# An antibody Fv at the helical face of CbpM

A leucine near the end of a helix offers a greasy foothold on CbpM, a chaperone modulator from Pseudomonadota. Beside it lies a glycine-containing loop, and nearby a second helix carries a row of arginines. The binder is an antibody Fv, numbered sequentially along each chain. All structures and binding effects described here come from prediction rather than measurement.

Target: MNESIDEPHAYRAEAHYEVTIEHVCLACGTDEQTIEVLVHEGVLDVAGHRPQDWRFDAAALARARRAVRLMRELHVNAAGVALALDLMDE

Starting binder: VH: EVQLVESGGGLVQPGGSLRLSCAASGFTIGDSWMHWVRQAPGKGLEWVASIYALAGIISYADSVKGRFTISADTSKNTAYLQMNSLRAEDTAVYYCARALEDDDDDSDVLGILFMAYWGQGTLVTVSS VL: DIQMTQSPSSLSASVGDRVTITCRASQSISSFLAWYQQKPGKAPKLLIYSATSLQSGVPSRFSGSRSGTDFTLTISSLQPEDFATYYCQQAGSLPYTFGQGTKVEIK

Predicted structure:
């Protein structure tokens, strides 16, 4: 079943979060450098070429918050948090 | 369960100073956005300043920048607003507020940008 | 700064009426908008966050919607306790800004 609804051509046109890196920093309580590292480490999927042009959806924002909190609580770097989040996703 | 109690308001002359306190209970400050919002008598709401103390991130409205300082003391679970060089237009009820709780996994995580918990307010009057 | 233009400034309605209040943002704020209720002498109370999400404990007669930069708060069946002033607030960009308020009077 599944078939969750992942209608590729209809729903994609209506993605509605225009979350910028500024909002991610505000929501996560962190700075742009940290978010940039998380994107470079593959923790966050983003659209756009430069950090000022990046757009995040709600899933990316939630993942960013989780990553930042884990980095602080576990004292791990971005690579470590990327692994930790992958393990938790299963 | 979350409570915020402001104190420190009062009557002060122009050019004077006051320090407002916002004592928090039911959560630990530092890992939450804390805000000061003011309301002049009979007027609307105006955002003043915000702090995320754990990360050391602070923002101010232009109208208070350079005169007001927001801070937090996590050992006392209290946020502060130091107000210097007060002007008549600073007369208002000052509210402290806390961002929406962030534990909803698949709800709107952007709710943390908004002010869910408010104190009762403390009146600051700047008058000769 | 993002200006929030709220309308109407005031309105009168009867118990049971459907009431709508609008805010328009001067530029895109995505869904980063909240609605607050404030009764005289009290702090604001969060009703709706992220444009459409109902805060815990808020009656279901309150709802929010968005169309572009236009945002609407609807009270489906006005109750006597809904006499208050309502404010929108954007968090699309700092500084956070509020609409000027809409006073709802119940006859």
């Amino acid at each position: 079943m599944n078939e969750s609804i992942d209608e590729p051509h209809a729903y994609r046109a209506e993605a509605h979060y225009e979350v910028t890196i500024e909002h991610v920093c505000l929501a996560c309580g962190t700075d742009e450098q940290t978010i940039e590292v998380l994107v470079h480490e593959g923790v966050l999927d983003v659209a756009g070429h430069r950090p000022q042009d990046w757009r995040f959806d709600a899933a990316a924002l939630a993942r960013a918050r989780r990553a930042v909190r884990l980095m602080r609580e576990l004292h791990v770097n971005a690579a470590g948090v990327a692994l930790a989040l992958d393990l938790m996703d299963e | 369960e979350v409570q915020l109690v402001e104190s420190g308001g009062g009557l002060v002359q122009p050019g004077g100073s006051l320090r407002l306190s916002c004592a928090a209970s039911g959560f630990t400050i530092g890992d939450s956005w804390m805000h000061w919002v003011r309301q002049a008598p009979g007027k609307g709401l105006e955002w003043v300043a915000s702090i995320y103390a754990l990360a050391g991130i602070i923002s101010y409205a232009d109208s208070v920048k350079g005169r007001f300082t927001i801070s937090a003391d996590t050992s006392k679970n209290t946020a502060y607003l130091q107000m210097n060089s007060l002007r008549a237009e600073d007369t208002a009820v000052y509210y402290c507020a806390r961002a929406l709780e962030d534990d909803d996994d698949d709800s709107d995580v952007l709710g943390i940008l908004f002010m869910a918990y408010w104190g009762q307010g403390t009146l600051v009057t700047v008058s000769s | 700064d993002i200006q929030m233009t709220q309308s109407p400034s005031s309105l009168s309605a009867s118990v049971g009426d459907r009431v709508t209040i609008t805010c328009r943002a001067s530029q895109s704020i995505s869904s980063f908008l909240a609605w607050y209720q404030q009764k005289p002498g009290k702090a604001p109370k969060l009703l709706i966050y992220s444009a459409t999400s109902l805060q815990s404990g808020v009656p279901s007669r309150f709802s929010g919607s968005r169309s572009g930069t236009d945002f609407t708060l609807t009270i489906s069946s006005l109750q006597p306790e809904d006499f208050a002033t309502y404010y929108c607030q954007q968090a699309g960009s700092l500084p956070y800004t509020f609409g000027q308020g809409t006073k709802v009077e119940i006859k």

At the outset, heavy-chain Trp33 and Leu113 and light-chain Leu94 meet that leucine, target Leu26. Heavy-chain CDR-H2 covers target Gly29, CDR-H3 reaches the arginine-bearing helix, and the light chain contacts target His23. Each round mutates the current lead, initially this design.

## Around target Leu26

In round 1, the binder with light-chain Ser28Gly/Leu94Val is predicted to match the current lead, which stays in place. Position 28 makes no lasting contact either way. Val94 still touches target Leu26 and adds a backbone hydrogen bond to target Glu22, so a shorter hydrophobic side chain appears tolerable.

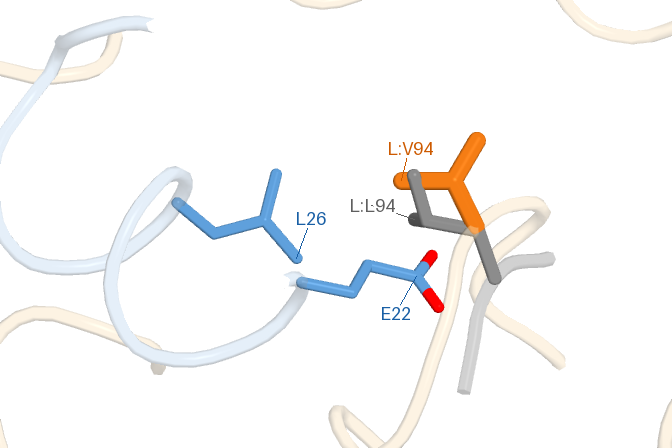
Light-chain Leu94Val beside target Glu22 and Leu26, with the old side chain gray, the new one orange and target residues blue. Dashes in these pictures mark polar contacts in a single prediction; the discussion ignores those that don't recur across predictions.

With light-chain Ser30Gly/Leu94Val in round 2, the modelled association seems to hold, and the lead is unchanged. Ser30 only grazes the target around Glu18, so glycine gives up little. Val94 again covers target Leu26, while light-chain Ala91 loses its backbone hydrogen bond to target His23 without evident cost.

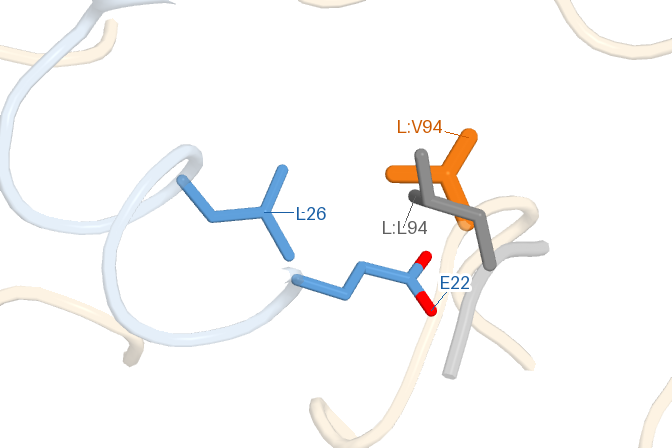
Light-chain Leu94Val with target Glu22 and Leu26.

For round 3, consider heavy-chain Trp33Leu/Val109Ala, which greatly improves predicted binding and becomes the current lead. Leu33 keeps tryptophan's contact with target Leu26 but not its hydrogen bond. Ala109 largely withdraws from target Leu61, Ala62 and Arg65. The binder shifts, bringing heavy-chain Ser50 and Ile57 onto Leu26. Removing bulk may allow a better seating, though neither mutation can be credited alone.

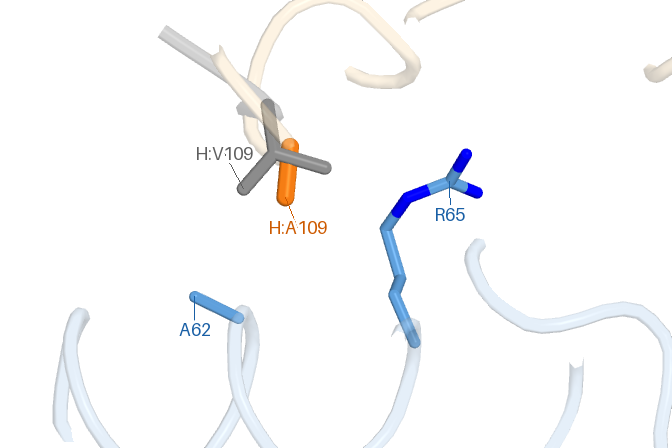
Heavy-chain Val109Ala near target Ala62 and Arg65, with the old binder superimposed on the new pose.

## The Gly29 loop and its flanks

In round 4, modeling suggests that the binder loses much affinity upon heavy-chain Tyr52Leu/light-chain Ile29Lys. Tyr52 lies across target Cys28 and Gly29, whereas leucine reaches only Gly29. Glycine exposes the backbone, which a flat ring may cover better. Light-chain position 29 has no stable target contact, but lysine there could disturb its own loop.

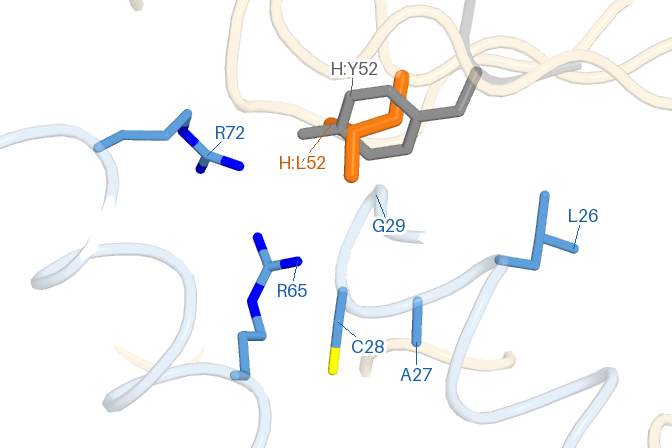
Heavy-chain Tyr52Leu beside target Leu26 through Gly29, Arg65 and Arg72.

Introducing heavy-chain Ser59Lys/light-chain Ser30Asn in round 5 is expected to lower binding. Lys59 replaces a hydrogen bond to target Glu22 with a salt bridge, and Asn30 bonds to target Glu18, but heavy-chain Leu110 leaves target Ala62. Exposed polar pairs may earn little, because their partners must shed water to form them.

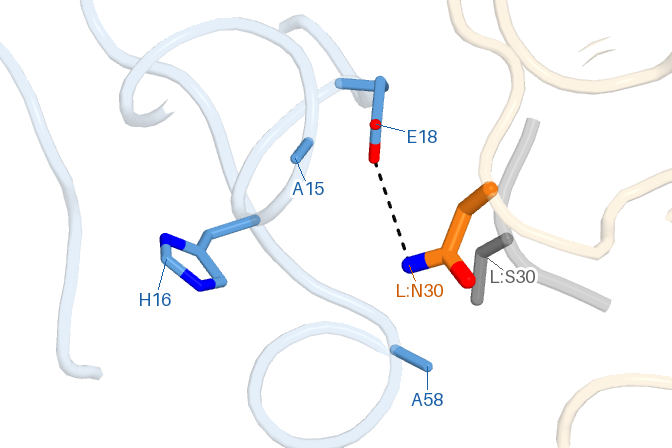
Light-chain Ser30Asn near target Ala15, His16, Glu18 and Ala58.

In round 6, the binder with heavy-chain Tyr52His/Ile57Phe underperforms the current lead in the model. His52 loses target Cys28, and Phe57 keeps target Leu26 but not the Cys25 and Thr30 contacts of isoleucine. Thinner coverage of this corner may outweigh a new salt bridge from heavy-chain Asp106 to target Arg66.

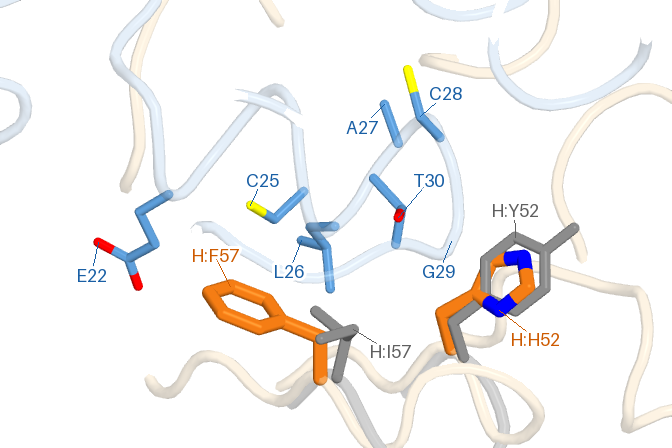
Heavy-chain Tyr52His/Ile57Phe with target Glu22 and Cys25 through Thr30.

With heavy-chain Ser59Leu/Leu110Phe in round 7, the predicted association deteriorates sharply. In the lead, Ser59 hydrogen-bonds to target Glu22 and Leu110 rests on target Leu61 and Ala62. The variant cannot be placed reliably, so crowding by the larger side chains is only a guess.

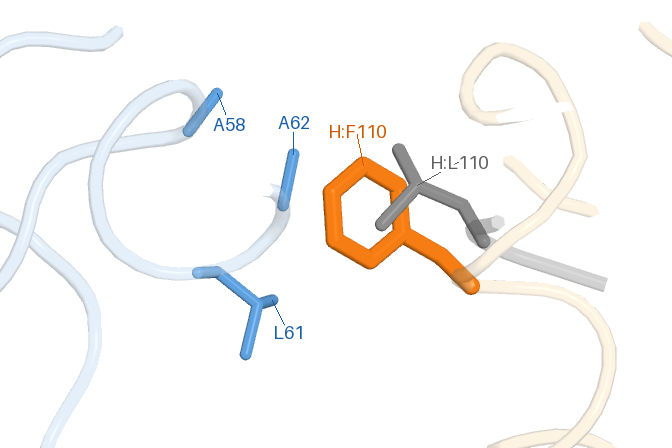
Heavy-chain Leu110Phe with target Ala58, Leu61 and Ala62.

For round 8, consider heavy-chain Ala55Ser/light-chain Leu94Ile, which improves computed binding and gives a new lead. Where alanine merely touches target Gly29, serine's hydroxyl can hydrogen-bond to the exposed backbone. Ile94 stays on target Glu22 and His23 but leaves Leu26, which light-chain Tyr96 now contacts. Heavy-chain Tyr52 also gains a hydrogen bond to target Arg65. Either mutation, or both, may be responsible.

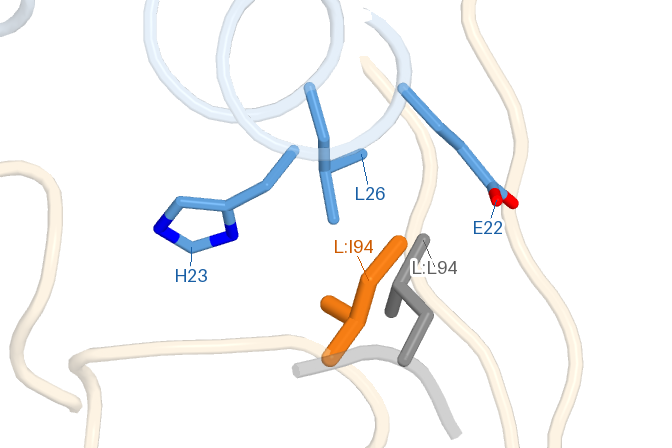
Light-chain Leu94Ile beside target Glu22, His23 and Leu26.

In round 9, modeling suggests a large loss of affinity upon heavy-chain Leu33Asp/Tyr52Arg. Asp33 abandons target Leu26, whose hydrocarbon offers a carboxylate nothing. Arg52 touches Leu26 and Gly29 but lacks tyrosine's Cys28 contact and its hydrogen bonds to target Ala27 and Arg65. Charge seems ill suited to this largely nonpolar patch.

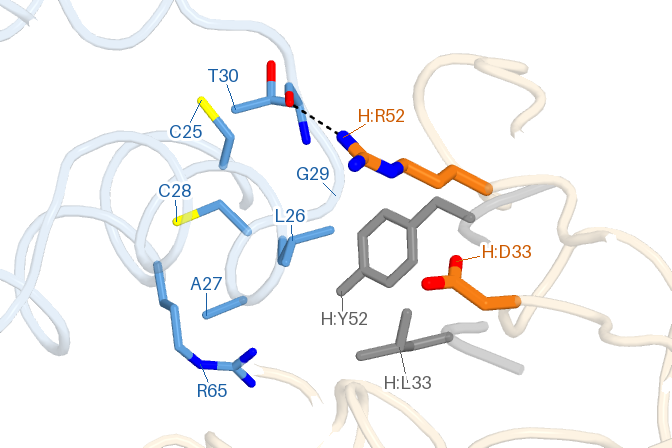
Heavy-chain Leu33Asp/Tyr52Arg with target Cys25 through Thr30 and Arg65.

## The arginine row and the light-chain edge

Introducing heavy-chain Asp102Glu/light-chain Ile94Arg in round 10 is predicted to lower binding severely. Asp102 pairs with target Arg65 and Arg69, while the longer glutamate keeps only Arg65. Arg94 trades packing on target Glu22 and His23 for a salt bridge to Glu22. The binder moves, and heavy-chain Ser50 and Ser59 leave target Leu26. Complementary charge apparently cannot replace fit.

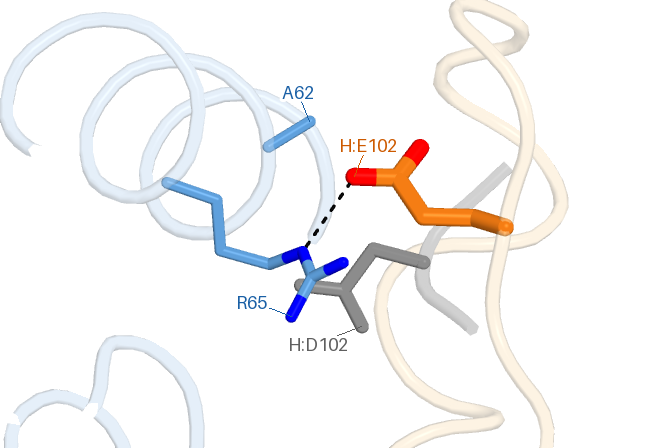
Heavy-chain Asp102Glu near target Ala62 and Arg65, with the old binder superimposed on the new pose.

In round 11, the binder with light-chain Ser28Val/Tyr96Met is expected to underperform the current lead. Val28 touches target His16 and Tyr17 but cannot make serine's hydrogen bond to the Tyr17 backbone. Flexible Met96 loses the ring's hold on target His23 and Leu26, plausibly the greater cost.

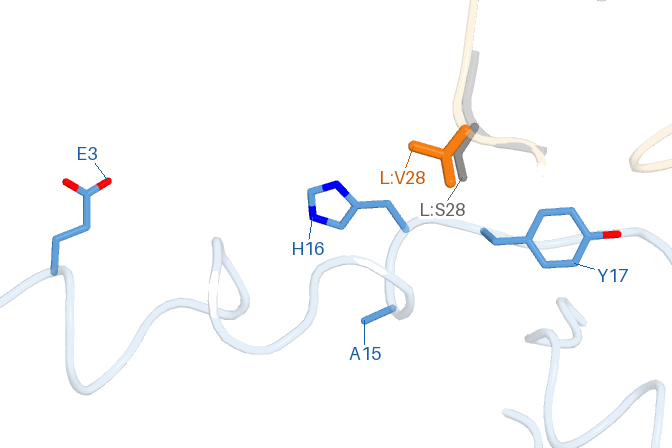
Light-chain Ser28Val near target Glu3, Ala15, His16 and Tyr17.

## Between the two helices and at their margins

With heavy-chain Tyr52Asn/Ile57Arg in round 12, the modelled association deteriorates badly. Asn52 hydrogen-bonds to the backbone of target Leu26 and Ala27 but loses Cys28 and Arg65. Arg57 reaches target Glu32, giving up isoleucine's cover of Gly29 through Asp31. The pose changes, and new polar bonds again seem a poor exchange for packing.

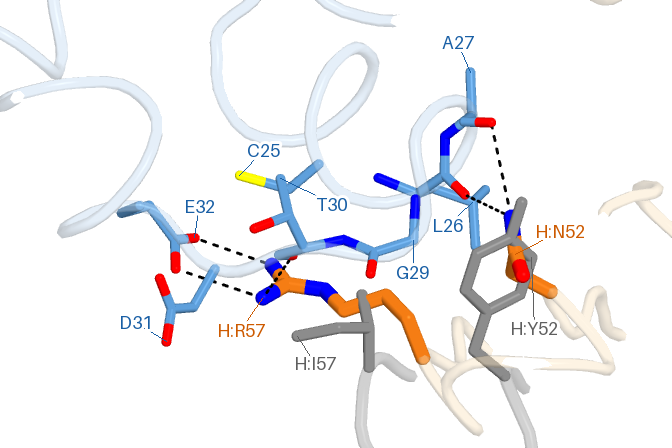
Heavy-chain Tyr52Asn/Ile57Arg with target Cys25 through Ala27 and Gly29 through Glu32.

For round 13, consider heavy-chain Asp105Tyr/light-chain Gly92Leu, which worsens predicted binding. Tyr105 finds target Arg66, Leu70 and Glu73, where aspartate has no lasting partner. Leu92 keeps glycine's backbone hydrogen bond to target His23, but it and light-chain Ser28, Ser30 and Phe32 all lose contacts with target Tyr17. The added side chain may push that segment away.

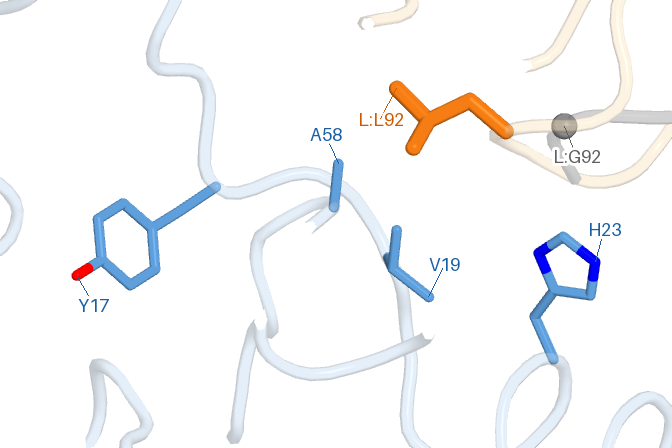
Light-chain Gly92Leu among target Tyr17, Val19, His23 and Ala58.

In round 14, modeling suggests that the binder gains affinity upon heavy-chain Tyr52Phe/Ala109Leu, and this becomes the current lead. Phe52 loses tyrosine's hydrogen bonds yet covers target Ala27 through Gly29, suggesting that the ring matters more than the hydroxyl. Unlike the disengaged alanine, Leu109 lies against target Ala62, Arg66 and Arg69 and bonds through its backbone to Arg65. Arginine stems can serve as hydrophobic surface. Heavy-chain Asp106 also pairs with Arg69. The two mutations' shares are unresolved.

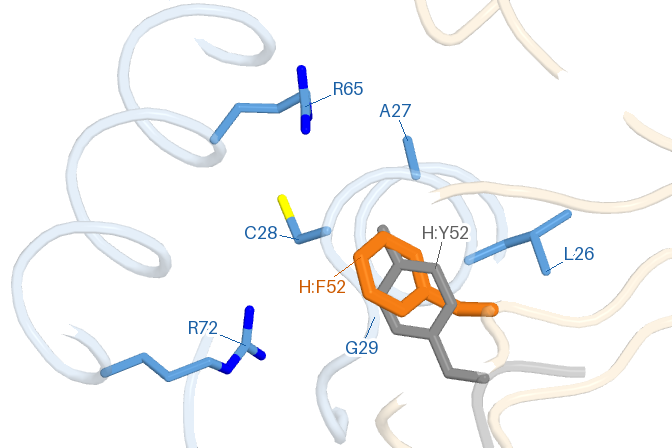
Heavy-chain Tyr52Phe beside target Leu26 through Gly29, Arg65 and Arg72.

Introducing heavy-chain Leu33Trp/light-chain Gly92Arg in round 15 is expected to lower binding steeply. Trp33 recovers its hydrogen bond to the target Leu26 backbone, but the binder shifts and heavy-chain Ser50 and Ile57 leave Leu26, reversing their gains in round 3. Arg92 forfeits the backbone bond to target His23 and only skims the surface. Bulk at either position could be responsible.

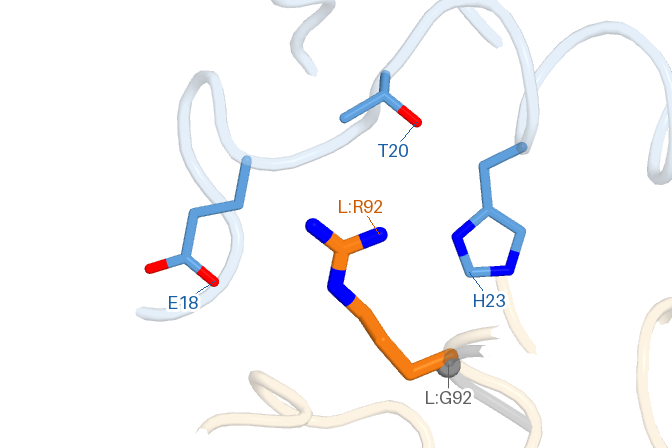
Light-chain Gly92Arg near target Glu18, Thr20 and His23, with the old binder superimposed on the new pose.

## The assembled interface

The best design is that of round 14, carrying heavy-chain Trp33Leu/Tyr52Phe/Ala55Ser/Val109Leu and light-chain Leu94Ile. Its interface is modelled with confidence, and its predicted binding far exceeds that of the starting design.

Final binder: VH: EVQLVESGGGLVQPGGSLRLSCAASGFTIGDSLMHWVRQAPGKGLEWVASIFALSGIISYADSVKGRFTISADTSKNTAYLQMNSLRAEDTAVYYCARALEDDDDDSDLLGILFMAYWGQGTLVTVSS VL: DIQMTQSPSSLSASVGDRVTITCRASQSISSFLAWYQQKPGKAPKLLIYSATSLQSGVPSRFSGSRSGTDFTLTISSLQPEDFATYYCQQAGSIPYTFGQGTKVEIK

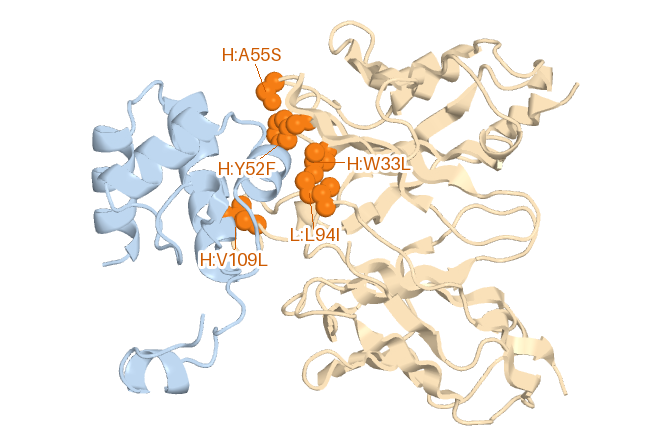
The final complex, with the target pale blue, the binder pale orange and side chains that differ from the start shown as orange spheres.

Because mutations come in pairs, preferences at single positions are inferences. The predictions favor enclosing target Leu26 with heavy-chain Leu33, Ile57 and the small Ser50 and Ser59, together with light-chain Tyr96. Over target Ala27 through Gly29, they favor a phenylalanine or tyrosine ring at heavy-chain 52, with Ser55 bonding to the exposed backbone.

Along the arginine-bearing helix, they favor heavy-chain leucines at 109 and 110, with Asp102 meeting target Arg65 and Arg69 and Asp106 meeting Arg69. Near target His23, they favor glycine at light-chain 92 and an aliphatic residue such as isoleucine at 94.

The predictions argue against tryptophan at heavy-chain 33, bulk at light-chain 92, and charged replacements for the hydrophobic residues around target Leu26 and Gly29. At this site, a new salt bridge is not expected to repay lost packing.